User: The target is a Fis family transcriptional regulator from Gammaproteobacteria: MANKLTLNMRKTDKKLDNTIRSSLTDVCEQALKDIDGFQWLTHLVNYDDYPKSLKVVCVFDTNQNLNNYLESDENQSIESLIHSEFQATDIKLKRIAEHIAYDSEEACHQQHNGNWAIRLG

The starting binder is a nanobody: QVQLQESGGGLVQPGGSLRLSCAASGFTLSSYSMYWVRQAPEKGLEWVSTILSKKGKTYYADSVKGRFTVSRDNAKNTLYLQMNSLKPEDAAQYYCAKRPPHQEPDDYDYRGQGTQVTVSS

Where does it sit?

Advisor: It lies across the target's Q39 to T42 strand and neighboring helices. CDR1 meets target Q39, CDR2 covers target D61, E105 and H109, and CDR3 reaches target R21, C28, W40 and W116. Numbering is sequential along each chain, without an antibody scheme. All structures and binding changes here are computed, and none is confirmed by measurement.

User: The starting design is our reference until something beats it. Its L52 rests against target D61 and E105, P101 against target C28, and P105 against target W116. What does L52N+P101K+P105S do?

Advisor: It underperforms in silico. No reliable pose emerges, so the new contacts are unknown. Losing two prolines may loosen CDR3, but the mutations cannot be judged separately.

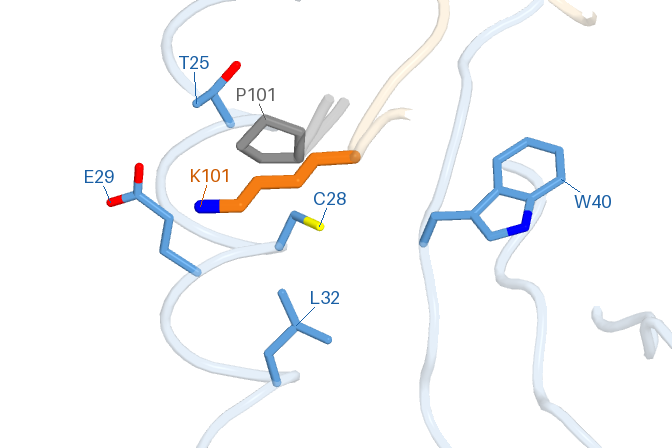
Binder P101K, with the old side chain gray and the new one orange, near target C28, E29 and L32 in blue. In every panel, a dashed line is a polar contact in that particular model; the text counts only contacts that most of the models share.

User: What about L52I alone, at that contact with target D61 and E105?

Advisor: It is inferior by the score, again without a dependable pose. Isoleucine branches closer to the backbone than leucine, but no contacts are available to explain the result.

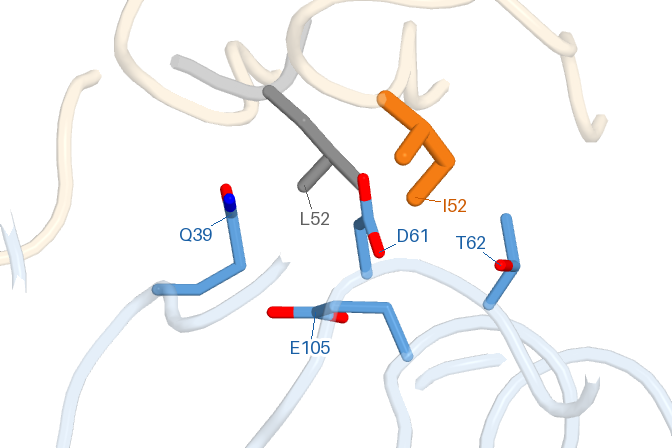
Binder L52I beside target Q39, D61, T62 and E105.

User: Binder S31 grazes target L32, and the Q103 backbone hydrogen-bonds to target T42. How does changing both along with L52, as S31R+L52I+Q103S, fare?

Advisor: It far outperforms the start in silico and becomes the reference. The R31 backbone bonds to target Q39, while I52 keeps leucine's contacts. S103 retains the bond to target T42, packs against target W40 and pairs backbone to backbone with target L41. A smaller side chain may let CDR3 settle along the strand, though this trial isolates no mutation.

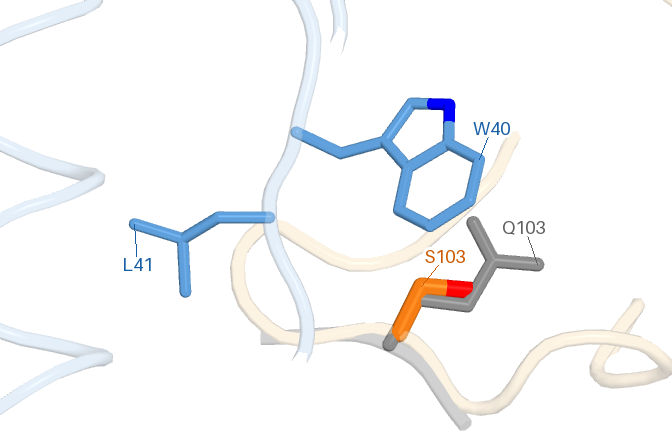
Binder Q103S with target W40 and L41.

User: Binder P101 now touches target C28 and shares a backbone hydrogen bond with target L41. And P101V?

Advisor: That is expected to reduce affinity. Valine keeps both interactions and adds target L32, so contacts don't explain the loss. Proline's ring may hold the loop in a useful shape.

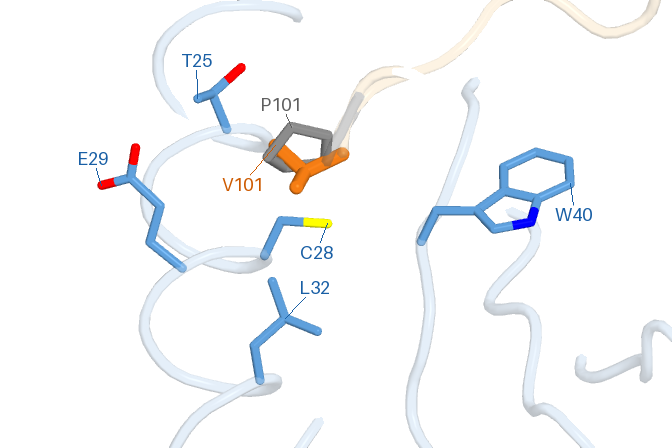
Binder P101V near target C28, L32 and W40.

User: Binder D106 only brushes target A117. What happens with D106F?

Advisor: The variant underperforms in silico, although phenylalanine lies against target N115 and A117. Perhaps this peripheral spot buries too little of the ring to justify replacing a well-solvated aspartate.

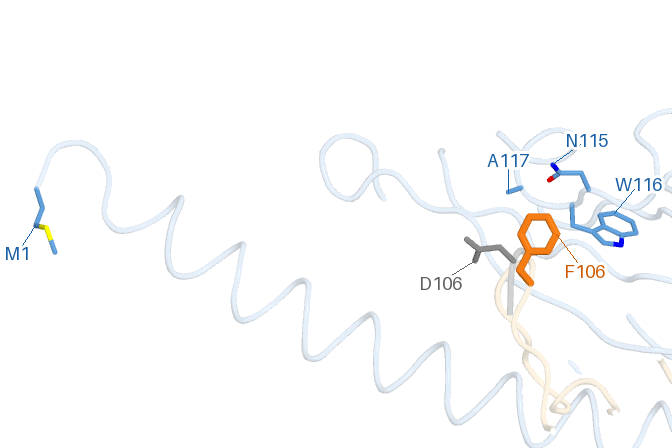
Binder D106F alongside target N115, W116 and A117.

User: The binder's S33 backbone bonds to target Q39, while Y35 packs against and hydrogen-bonds to target E105. What comes of S33A+Y35K?

Advisor: The pair is superior by the score and is carried forward. A33 keeps the backbone bond and touches target E105, and I52 gains target E106. K35 has no steady partner, and the binder loses R99's salt bridge to target E105, S53's bond to target D61 and H102's contact with target T42. Alanine's packing may outweigh those losses, but the two effects are mixed here.

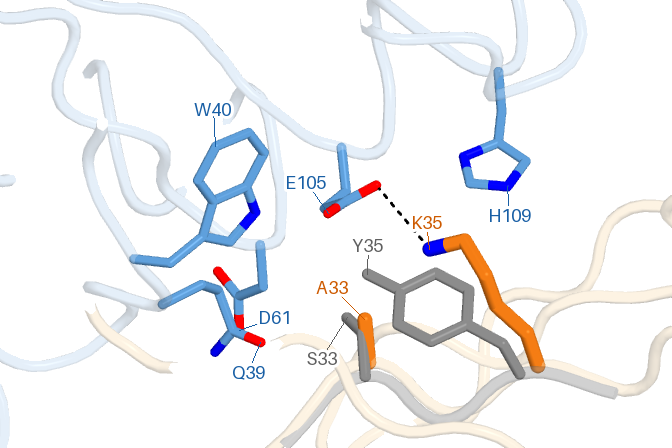
Binder S33A+Y35K near target Q39, W40 and E105.

User: With D106 still at the fringe of target A117, how does D106N compare?

Advisor: Predicted affinity is about unchanged, so the reference keeps D106. Asparagine makes the same marginal contact, suggesting that the charge matters little.

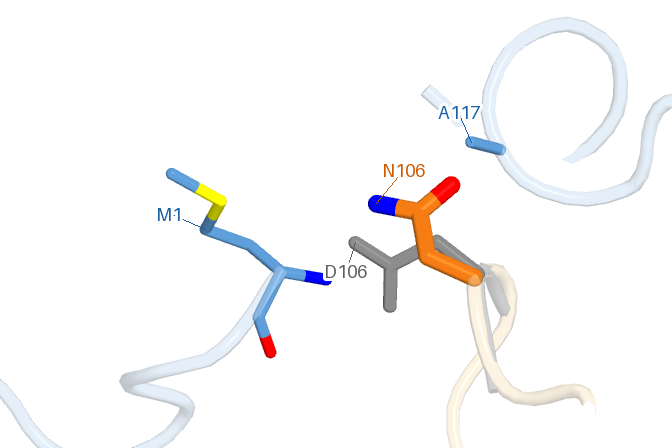
Binder D106N with target M1 and A117.

User: Binder P101 contacts target C28, L32 and the L41 backbone, and P105 sits against target W116, A117 and L120. What about P101Y+P105F?

Advisor: It is far inferior by the score and cannot be placed with confidence. Aromatic rings may crowd these sites while the loop loses proline's rigidity, and either mutation could be responsible.

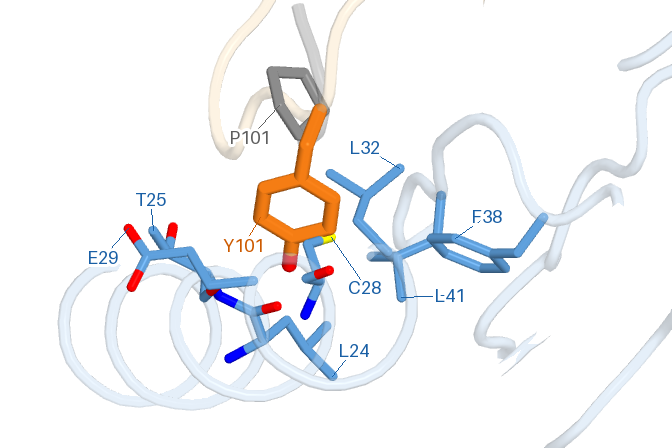
Binder P101Y, laid onto the earlier design's pose, among target C28, L32, F38 and L41.

User: Binder S53 skims target D61 and T62, and K57 forms a salt bridge with target E106. Suppose they change along with P101, as S53Q+K57H+P101S?

Advisor: This is expected to reduce affinity sharply. Q53 makes only glancing contacts, and H57 trades the salt bridge for packing against target T62. S101 keeps its backbone bond but loses target L32, and R31 loses a bond to target F38. The missing charge pair and a looser CDR3 are plausible causes.

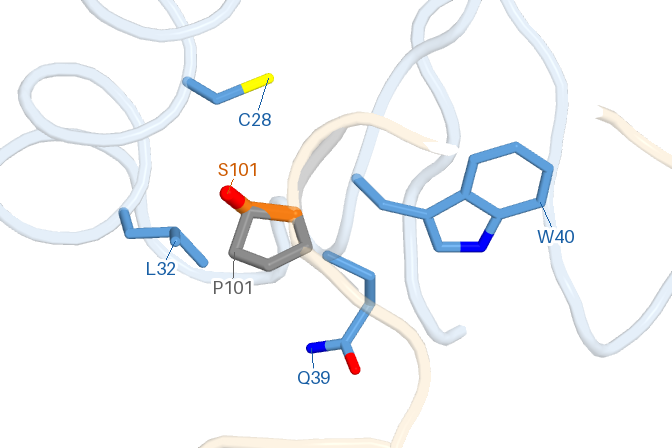
Binder P101S near target C28, L32, Q39 and W40.

User: And S53G alone, at that light contact with target D61 and T62?

Advisor: It outperforms the reference in silico and replaces it. Glycine remains just as loosely engaged, and I52 loses target E106, so the contacts offer no explanation. Glycine may let CDR2 turn with less strain.

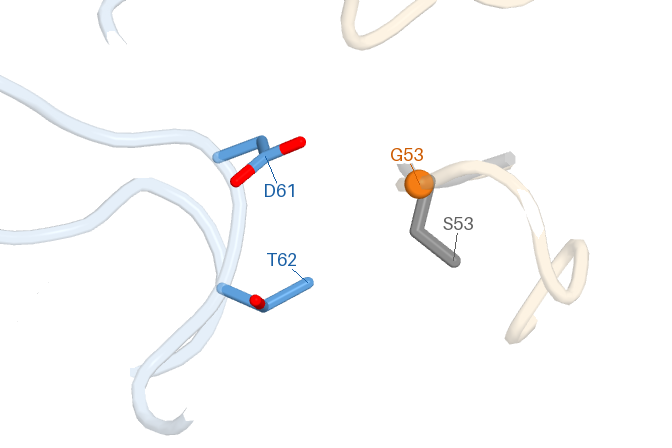
Binder S53G beside target D61 and T62.

User: Binder Y59 leans on target H109, and H102 on target R21 and L41. How does Y59S+H102Q do?

Advisor: By the score, it is inferior. Q102 adds hydrogen bonds to target R21 and T25 and packing with target L24, but S59 hardly reaches target H109, and R31 loses its bond to target I35. Losing the aromatic ring may cost more than glutamine's bonds return.

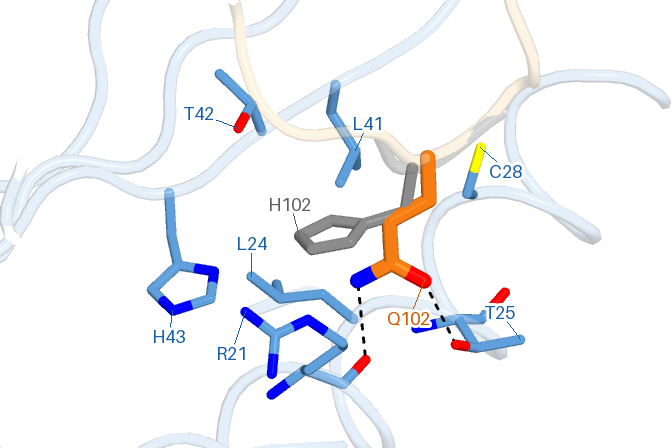
Binder H102Q among target R21, L24, T25 and L41.

User: Y59L+E104T changes that same partner of target H109, plus the glutamate that forms a salt bridge with target R21. What follows?

Advisor: It underperforms by a wide margin in silico. L59 still meets target H109, but T104 cannot make the salt bridge, and I52 slides from target D61 and E105 to T62 and E106. The lost charge pair is a likely contributor, though it is not tested alone.

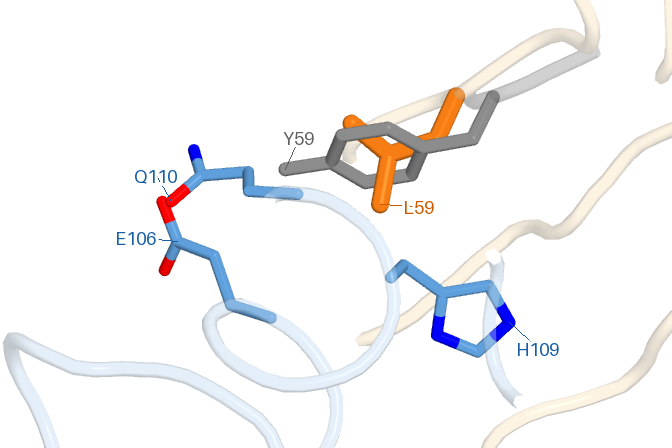
Binder Y59L near target E106, H109 and Q110.

User: Binder Y32 touches target L32, R99 lies against target W40 and W116, and H102 meets target R21 and L41. What does Y32F+R99D+H102V give?

Advisor: It is expected to reduce affinity greatly, and no trustworthy pose results. Aspartate at 99 would shorten the side chain covering the tryptophans and put negative charge near target E105. That is a possible cause, but the mutations are not separated.

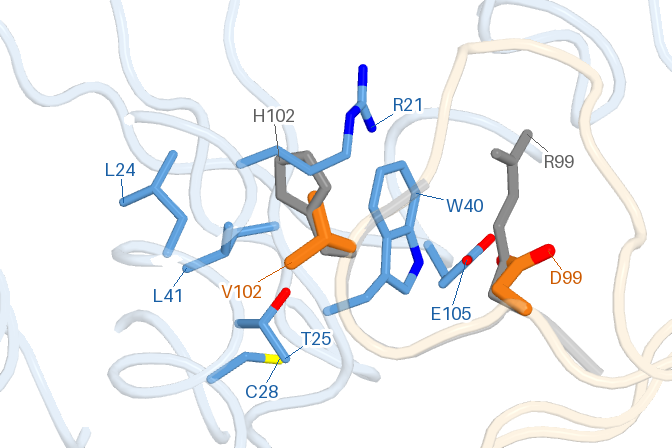
Binder R99D+H102V with target R21, W40, L41 and E105.

User: Binder R31 bonds to the backbone of target L32, I35 and F38, and through its own backbone to target Q39. I52 contacts target D61, E105 and H109. What if both revert, as R31S+I52L?

Advisor: The result is far inferior by the score. S31 only grazes target L32, L52 keeps target D61 and E105, and the pose shifts. CDR2 gains contacts, including a salt bridge from K55 to target D36, but A33 loses target Q39 and E105, and W47 loses target H109. Since L52I alone did not help earlier, arginine's hold on the backbone carbonyls is probably the greater loss.

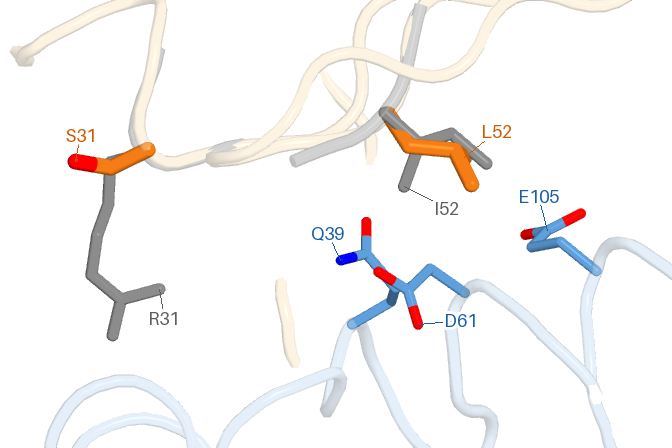
Binder R31S+I52L, with the old binder laid onto the new pose, near target Q39, D61 and E105.

User: Binder K35 makes only faint contact with target G114. How does the reversion K35Y fare?

Advisor: It is expected to enhance affinity and joins the reference. Tyrosine again packs against and hydrogen-bonds to target E105, and R99 regains its salt bridge there. I52 also picks up target E106, and H102 bonds to target R21. Tyrosine seems to fit this glutamate better than lysine despite having no charge, which suggests that S33A drove the earlier paired gain.

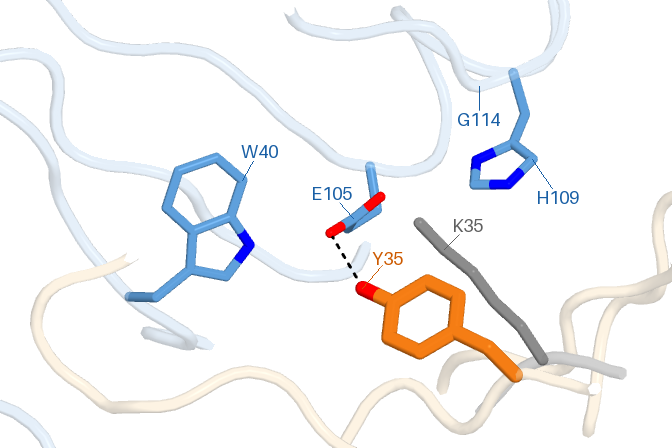
Binder K35Y among target W40, E105, H109 and G114.

User: So binder R99 spans target W40, W116 and E105, while Y59 still rests on target H109. What about Y59W+R99F?

Advisor: In silico, it underperforms heavily. Both new rings keep their packing partners, but the salt bridge disappears, as do the bonds from R31 to target I35 and from H102 to target R21. Arginine may better suit a site that is both aromatic and acidic, although the bulk of W59 could also hurt.

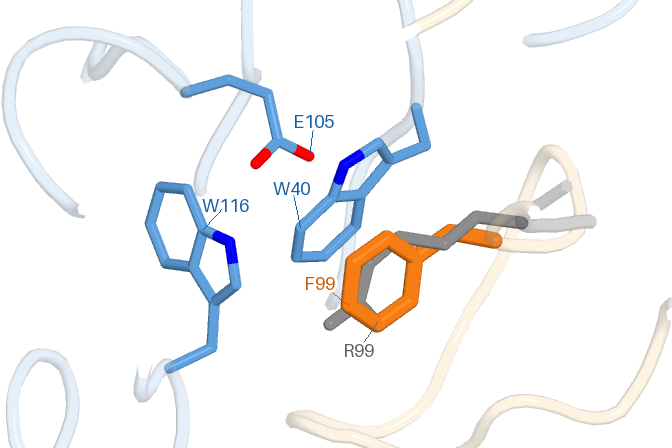
Binder R99F beside target W40, E105 and W116.

User: Binder P100 scarcely reaches target W40. H102 hydrogen-bonds to target R21 and H43 and packs against target R21, L24, L41 and T42. What does P100G+H102V do?

Advisor: It is superior by the score and becomes the reference. V102 nestles among target R21, L24, T25 and L41 without histidine's hydrogen bonds, while G100 remains marginal. P105 gains target T42, though R99 loses its salt bridge and P101 loses target L32. Valine may suit this largely nonpolar pocket, with glycine letting the loop adjust, but neither is isolated. Valine at 102 is evidently tolerated here, and any advantage of R99 probably goes beyond its salt bridge.

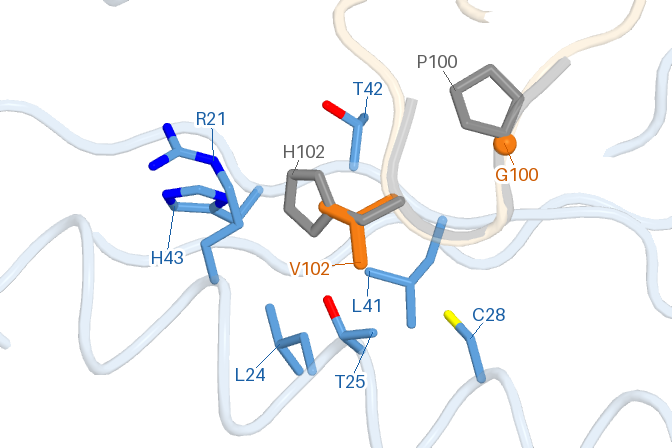
Binder P100G+H102V with target R21, L24, T25 and L41.

User: Which design comes out best overall?

Advisor: That one, carrying S31R+S33A+L52I+S53G+P100G+H102V+Q103S. It far outperforms the start in silico, with a confidently predicted interface.

Its sequence is: QVQLQESGGGLVQPGGSLRLSCAASGFTLSRYAMYWVRQAPEKGLEWVSTIIGKKGKTYYADSVKGRFTVSRDNAKNTLYLQMNSLKPEDAAQYYCAKRGPVSEPDDYDYRGQGTQVTVSS

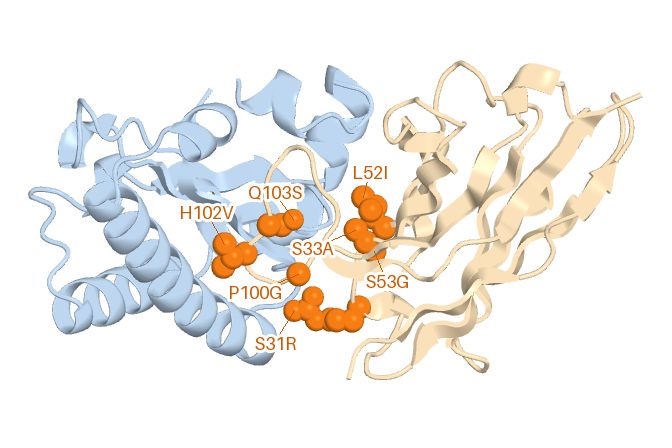
The whole final complex, with the target pale blue, the binder pale orange and side chains that differ from the start as orange spheres.

User: What does this target want from a binder?

Advisor: The predictions favor backbone bonds to the target's Q39 to T42 strand, made by binder positions 31, 33, 101 and 103. That goes with arginine at 31 to reach nearby carbonyls, small residues at 33 and 103, and proline at 101. Compact, nonpolar V102 and P105 cover the patches at target L24 and W116, respectively, and glycine suits position 53 and possibly 100.

Around this core, they favor binder Y35 and I52 at target E105, R99 along target W40, Y59 at target H109, and salt bridges from K57 to target E106 and from E104 to target R21.

They disfavor replacing binder P101 or placing lysine at 35 or phenylalanine at 106. Combined mutations also argue, less directly, against replacing P105 or Y59 and against giving up the charged side chains at 31, 57, 99 and 104. Extra contacts alone do not reliably improve predicted affinity.